Biochemist: The target is a DUF6881 domain-containing protein from Pseudoduganella: MIYVDVLWLHTDDALPVRIVSELDAQRYEVRKLEFFRTRGVGFAESDFAFGSTELDPAPVPELPQINADTRRHGAEISAQEFEALWRQYASA

The starting binder is a nanobody, numbered sequentially: EVQLVESGGGLVQAGGSLGLSCSASGLTFSDYSTGWYRQAPGKQREFVARISSGGSTYYADTVKGRFTISRDNAKNTVYLQMNSLKPEDTAVYYCSSLRNAYDEYWGQGTLVTVSS

Co-folded model of the target and the binder:
């Protein structure tokens, strides 16, 4: 599993400002958290989704490609860091 | 190749209505979050409306109640119905689609002019 945390600089309140993702070896989304400026946190996993957040069927780009866009700042995080965020925000 | 093309722009009097369309080739709108943005001369581009892949809609405060975004999946087209138009709505209107927050495409824009 691969874990990424991406900050996204923009002014669109309908889009997340931070995306934290659990990816499989082919970089497809398995679980994800989306943090919004005004409407809280959405989350999704294979059979469950909340806050209009959904898993995307396309793979997530590699970090160098993400970071080539100056509006985005992505980093790899640990599984432990992801699980802490998931426990905190993905409560049903 | 992905291409987004806006249409429906033109001159309209204040209080009037205008419908914009965004057609896509190379992507399927039901897989994307698609939004409308506008840019007036000398101003920064600003968010207008967005429809998620799941169909949820979002609007800027300045257009709520006047503008409606919708999607026709069969025609692979996103629409922006603009009612009660004001001179301050004058701008070039762009559609933009993205998936996974990273796969982002833009149209070339369509000019809307609202005269008093």
């Amino acid at each position: 599993m691969i874990y990424v945390d991406v900050l996204w600089l923009h002014t669109d309140d309908a889009l997340p400002v931070r995306i934290v993702s659990e990816l499989d070896a082919q970089r497809y989304e398995v679980r994800k958290l989306e943090f919004f400026r005004t409407r809280g946190v959405g989350f999704a996993e294979s059979d469950f989704a909340f806050g209009s957040t959904e898993l995307d069927p396309a793979p997530v780009p590699e970090l160098p490609q993400i970071n080539a866009d100056t509006r985005r700042h992505g980093a790899e995080i640990s599984a432990q860091e992801f699980e802490a965020l998931w426990r905190q925000y993905a409560s049903a | 190749e992905v291409q987004l093309v806006e249409s429906g722009g033109g001159l309209v009097q204040a209080g009037g209505s205008l419908g914009l369309s965004c057609s896509a080739s190379g992507l399927t709108f039901s897989d994307y979050s698609t939004g409308w943005y506008r840019q007036a001369p000398g101003k920064q581009r600003e968010f207008v409306a967005r429809i998620s892949s799941g169909g949820s809609t979002y609007y800027a405060d300045t257009v709520k109640g006047r503008f409606t975004i919708s999607r026709d999946n069969a025609k692979n087209t996103v629409y922006l119905q603009m009612n009660s138009l004001k001179p301050e709505d004058t701008a070039v209107y762009y559609c933009s689609s993205l998936r996974n927050a990273y796969d982002e495409y833009w149209g070339q824009g369509t000019l809307v002019t609202v005269s008093s």

Structural biologist: Every structure and binding outcome here comes from computation rather than experiment.

Biochemist: Take N to S at position 100, A to P at 101 and Y to F at 102, in the binder's CDR3 loop. N100 touches target D56, A101 meets target W8 and R72, and Y102 lies against target V6, V60, P61, I66 and R72. Would binding be weaker or stronger?

Structural biologist: Weaker, by prediction, with no reliable placement. Proline might distort the backbone that hydrogen-bonds to target R72, but the mutations can't be judged separately.

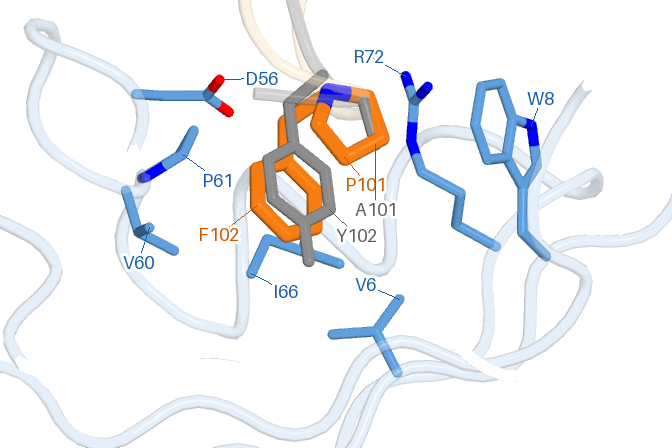
Y to F at position 102 and A to P at 101 near target W8, P61 and R72, with old side chains gray, new ones orange and target residues blue. In every panel, a dashed line is a polar contact in that particular model; the description keeps to bonds found in a majority of the models.

Biochemist: What happens with R to S at position 50, in CDR2, plus Y to S at 102? R50 forms a salt bridge with target D12 and touches A14 and L15; Y102 covers the largely hydrophobic patch around target V60.

Structural biologist: Predicted affinity falls sharply, and the docking is uncertain. Serine probably replaces neither large side chain well, though either loss could dominate.

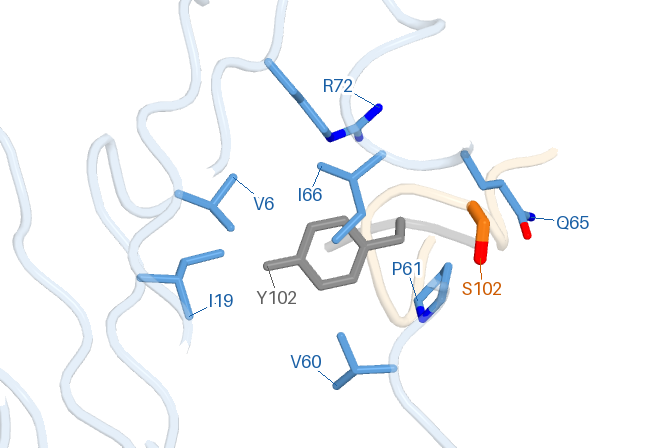
Y to S at position 102, overlaid on the earlier pose near target V6, V60 and I66.

Biochemist: Next is Y to W at position 58, N to Y at 100 and A to R at 101. The originals touch target A14 and R39, D56, and W8 and R72, respectively. My colleague expects poorer binding. Do you?

Structural biologist: No, predicted binding is stronger, and this variant becomes the template for further mutations. W58 keeps target A14, while Y100 spans target D56, P57 and A58. R101 lies along target P16 and I19, makes backbone hydrogen bonds with D56 and R72, and forms a salt bridge with E34 despite nearby K32. Added packing and charge pairing plausibly help, but no mutation earns sole credit.

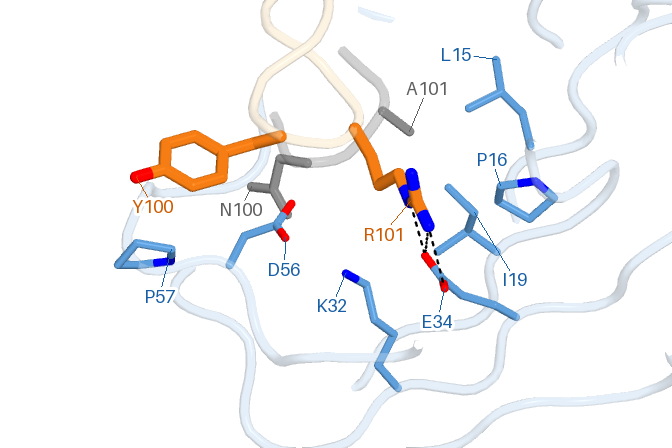
A to R at position 101 and N to Y at 100, near target I19, E34 and D56.

Biochemist: Would Y to R at position 102 weaken or strengthen binding? The template's tyrosine contacts target V60, P61, I66 and R72.

Structural biologist: Weaken it greatly, the predictions say. No dependable complex emerges; a positive charge probably suits neither the hydrophobic patch nor target R72.

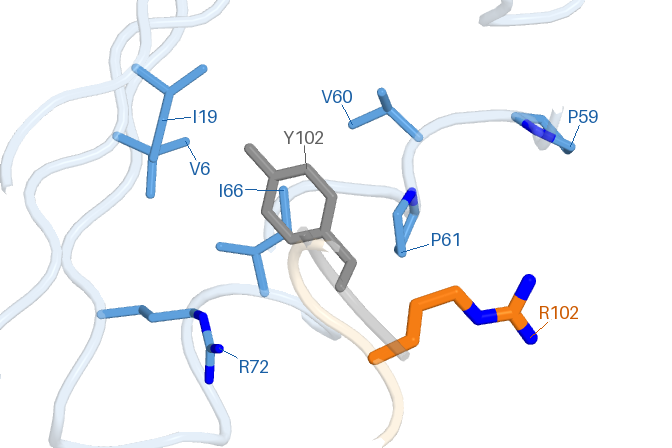
Y to R at position 102, near target V60, I66 and R72.

Biochemist: What happens with L to T at position 98, Y to H at 100 and R to E at 101? L98 touches target W8 and L15, Y100 spans target D56 to A58, and R101 pairs with target E34.

Structural biologist: Computed affinity drops steeply, leaving the contacts unclear. Glutamate could repel target E34, and the other mutations may sacrifice packing.

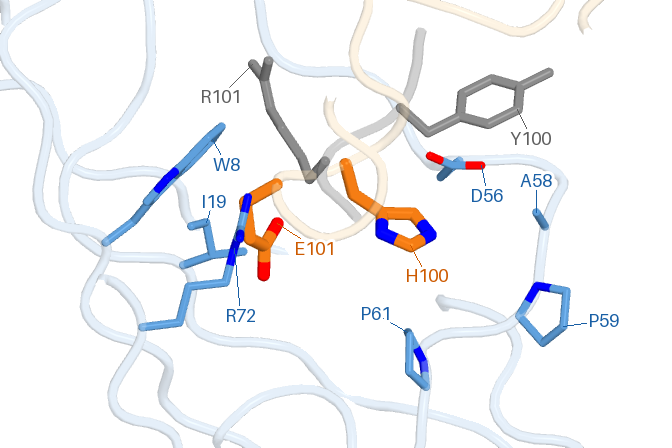
R to E at position 101 and Y to H at 100, near target W8, I19 and D56.

Biochemist: W to R at position 58 replaces a CDR2 ring resting on target A14. Is binding poorer, as my colleague suspects?

Structural biologist: No, modelled binding improves, making this the template. R58 keeps target A14 and adds a salt bridge to D12, the likely benefit. Binder W106 gains contact with target R71, while binder Y37 loses its hydrogen bond to target D12, and binder R50 its packing against D12 and A14.

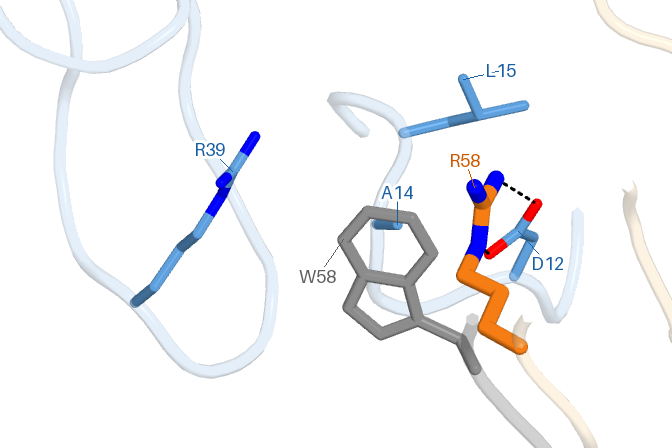
W to R at position 58, near target D12 and A14.

Biochemist: On this template, would Y to R at position 102 bind more weakly or strongly? The ring touches target V6, V60, P61, I66 and R72.

Structural biologist: Far more weakly, by prediction, with no settled orientation. The new salt bridge apparently cannot offset putting charge into that patch.

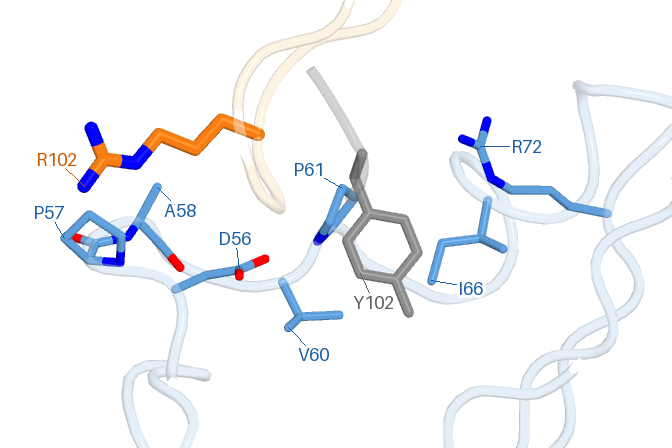
Y to R at position 102, overlaid on the earlier pose near target V60, P61 and R72.

Biochemist: How does affinity respond to Y to F at position 100, R to K at 101 and Y to P at 102? These contact the target's D56 loop, E34 and V60 patch, respectively.

Structural biologist: It is predicted to plunge, and the geometry is unresolved. Proline removes a ring and constrains the backbone, making it a suspect, though the two conservative mutations may contribute.

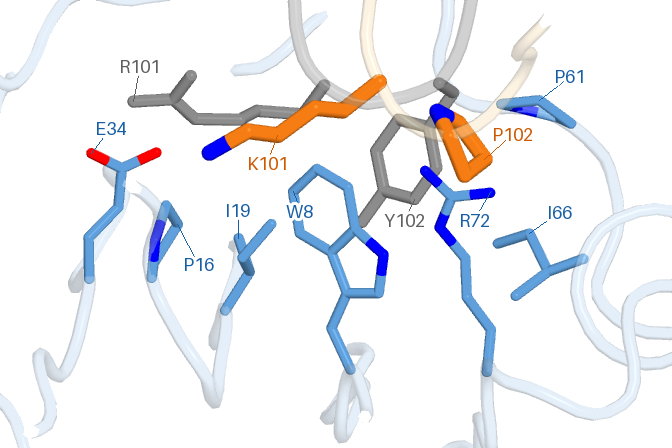
R to K at position 101 and Y to P at 102, overlaid on the earlier pose near target E34 and P61.

Biochemist: Y to V at position 102 changes only the residue on that V60 patch. My colleague expects poorer binding. Your opinion?

Structural biologist: Yes, predicted binding is much poorer, without a trustworthy fit. Hydrophobicity alone seems insufficient; valine probably lacks the ring's reach and breadth.

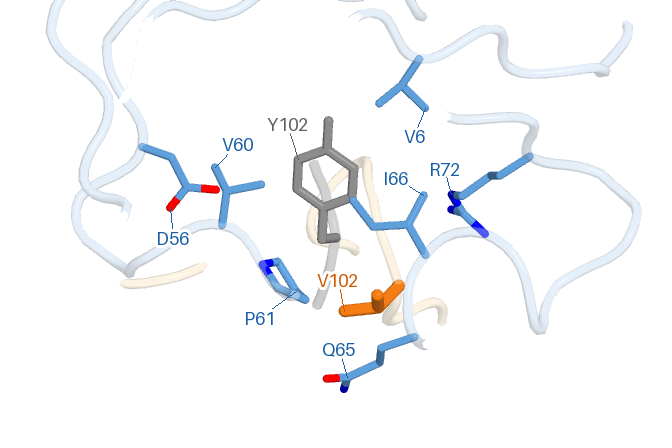
Y to V at position 102, near target V6, V60 and I66.

Biochemist: Would R to P at position 101 weaken or strengthen binding? The arginine contacts target P16, I19 and E34, with backbone hydrogen bonds to D56 and R72.

Structural biologist: Much weaker binding is expected, and placement is uncertain. Proline has neither a positive charge nor a backbone NH, so it probably forfeits several interactions together.

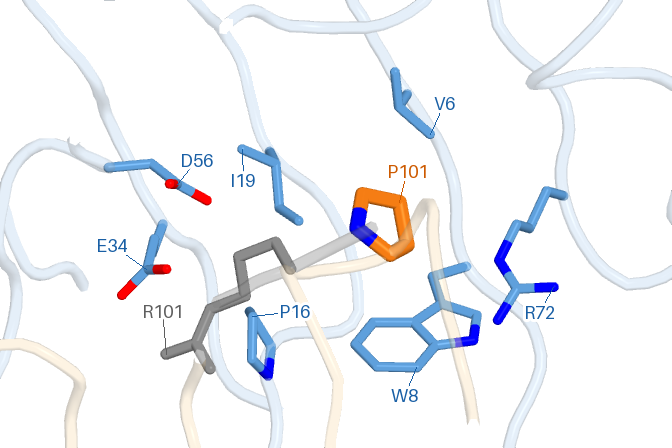
R to P at position 101, near target I19, E34 and D56.

Biochemist: What happens with R to N at position 58? The arginine pairs with target D12 and touches A14.

Structural biologist: Predicted affinity falls. N58 only grazes target A14 and, being short and neutral, loses the salt bridge, which likely explains the decline.

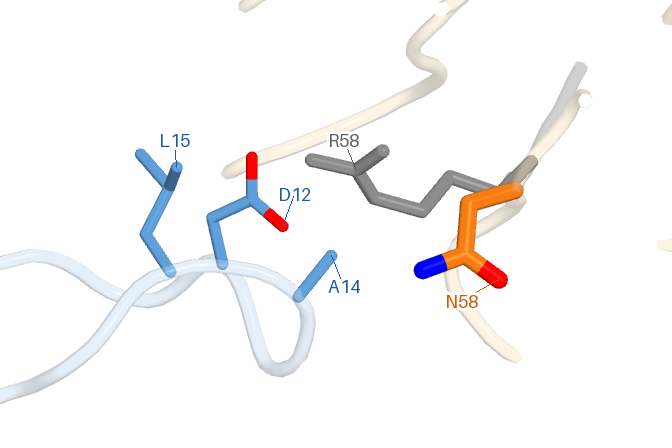
R to N at position 58, near target D12 and A14.

Biochemist: Consider R to N at position 50 and E to Q at 104. R50 pairs with target D12; E104 pairs with target R72 but sits near acidic D69. Is binding poorer, as my colleague thinks?

Structural biologist: No, computed binding is stronger, and this becomes the template. N50 makes no consistent contact, while Q104 hydrogen-bonds to target R72. Binder R45 now rests against target R71, which binder W106 leaves, and binder Y102 loses target R72. Glutamine may relieve repulsion from D69, and binder R58 may make R50 dispensable, but neither mutation is isolated.

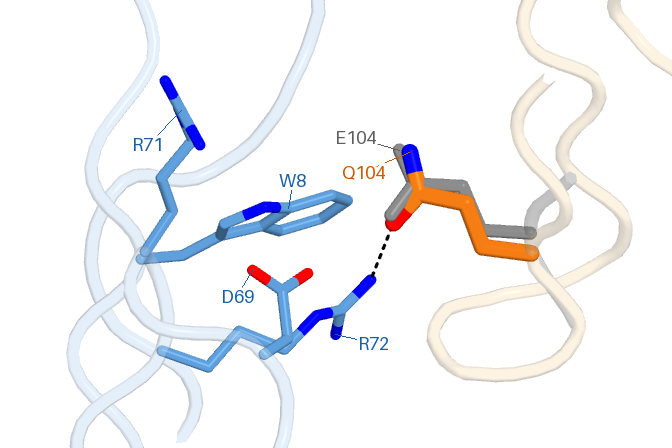
E to Q at position 104, near target D69, R71 and R72.

Biochemist: Would Y to S at position 100 with Y to F at 102 bind more weakly or strongly? Y100 covers target D56 to A58; Y102 covers target V6, V60, P61 and I66.

Structural biologist: Far more weakly, as modelled. F102 keeps that patch and adds target R72, but S100 retains only target D56. The binder shifts: its S33, Q44 and R45 meet target E54, D13 and D12, respectively, while R45 leaves target R71 and binder F47 loses its hydrogen bond to target T11. Lost packing at 100 may be responsible, though the missing hydroxyl at 102 could matter.

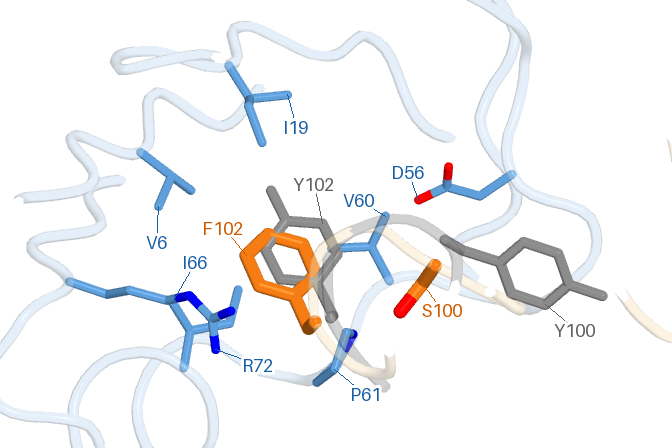
Y to F at position 102 and Y to S at 100, near target D56, V60 and I66.

Biochemist: What happens with Y to L at position 100 and Y to G at 102, replacing the rings on the target's D56 loop and V60 patch?

Structural biologist: Expected affinity falls a long way, with no convincing arrangement. Both positions probably lose packing, and glycine may loosen the loop.

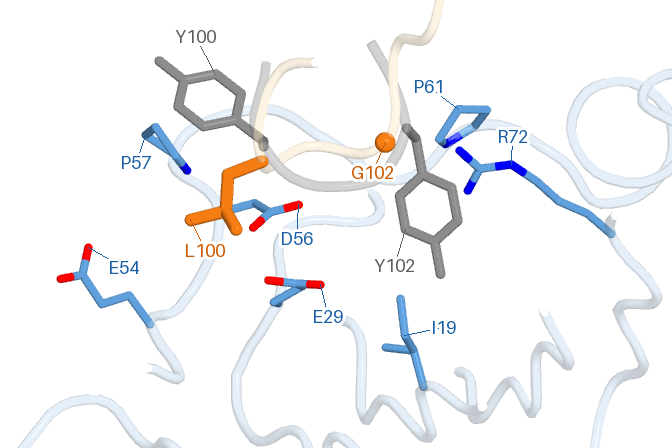
Y to L at position 100 and Y to G at 102, overlaid on the earlier pose near target D56 and P61.

Biochemist: Take R to M at position 58, L to P at 98 and Y to F at 100. The originals contact target D12 and A14, W8 and L15, and D56 to A58, respectively. My colleague expects poorer binding. Do you agree?

Structural biologist: Yes, far poorer in the predictions, which leave the contacts undetermined. Methionine cannot form the salt bridge and proline may bend CDR3, but their shares are unknown.

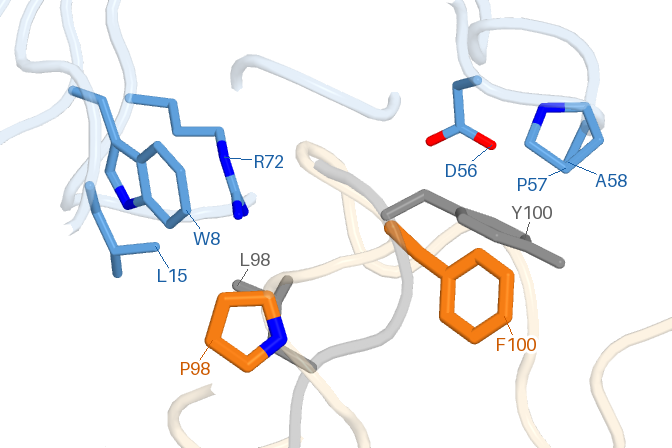
Y to F at position 100 and L to P at 98, near target W8, L15 and P57.

Biochemist: Would L to A at position 98 alone weaken or strengthen binding? Leucine sits against target W8 and L15.

Structural biologist: Predicted binding is much weaker, with no clear docking. Alanine is probably too short to reach those hydrophobic side chains.

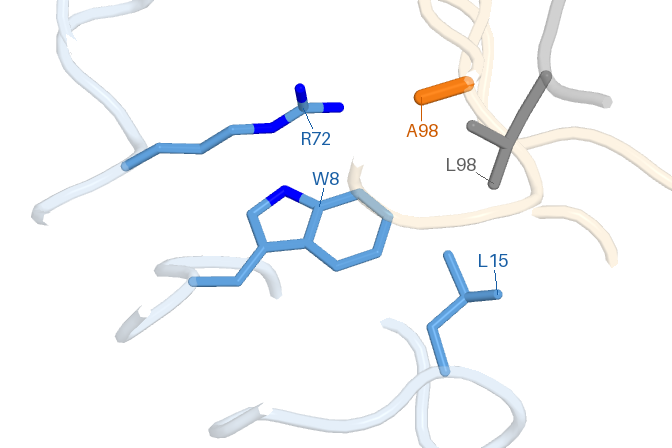
L to A at position 98, near target W8 and L15.

Biochemist: What happens with R to K at position 58, R to W at 101 and Y to D at 102? The arginines pair with target D12 and E34, and the tyrosine covers the V60 patch.

Structural biologist: Computed affinity drops heavily, and no credible complex appears. Tryptophan cannot supply the charge for target E34, and aspartate likely suits the hydrophobic patch poorly; lysine's effect can't be separated.

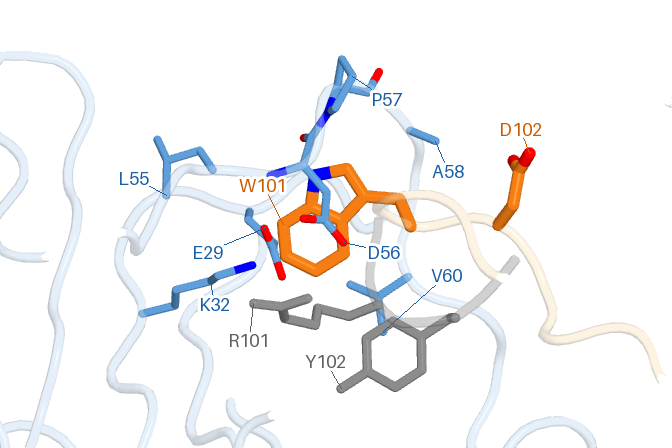
R to W at position 101 and Y to D at 102, overlaid on the earlier pose near target K32, D56 and V60.

Biochemist: Which design comes out best?

Structural biologist: The template carrying N50, R58, Y100, R101 and Q104. Its interface is confidently modelled, and its predicted binding is far better than at the start: EVQLVESGGGLVQAGGSLGLSCSASGLTFSDYSTGWYRQAPGKQREFVANISSGGSTRYADTVKGRFTISRDNAKNTVYLQMNSLKPEDTAVYYCSSLRYRYDQYWGQGTLVTVSS

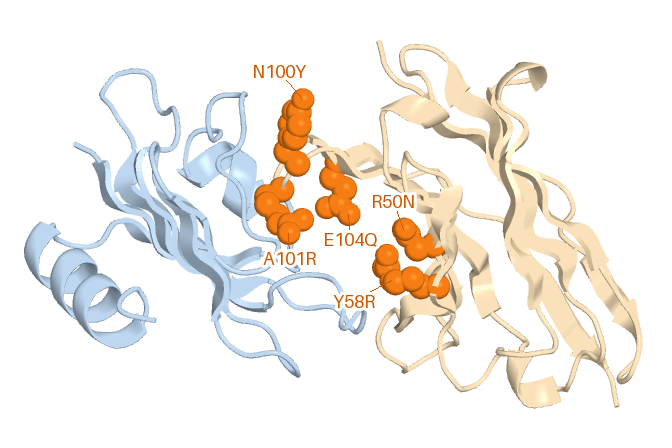
The final complex, with target pale blue, binder pale orange and side chains differing from the start as orange spheres.

Biochemist: What does this target want from a binder?

Structural biologist: The predictions favor a CDR3 with substantial packing surfaces: leucine at 98 against target W8 and L15, tyrosine at 100 along target D56 to A58, and tyrosine at 102 on target V6, V60, P61 and I66. They favor long, positive side chains at 58 and 101 for target D12 and E34, and possibly a neutral hydrogen-bonding residue at 104 near target D69 and R72. Framework F47 and R45 add contacts with target T11 and R71, respectively. They argue against shrinking 98, putting a small or charged residue at 102, placing proline at 101, or giving up the charge at 58.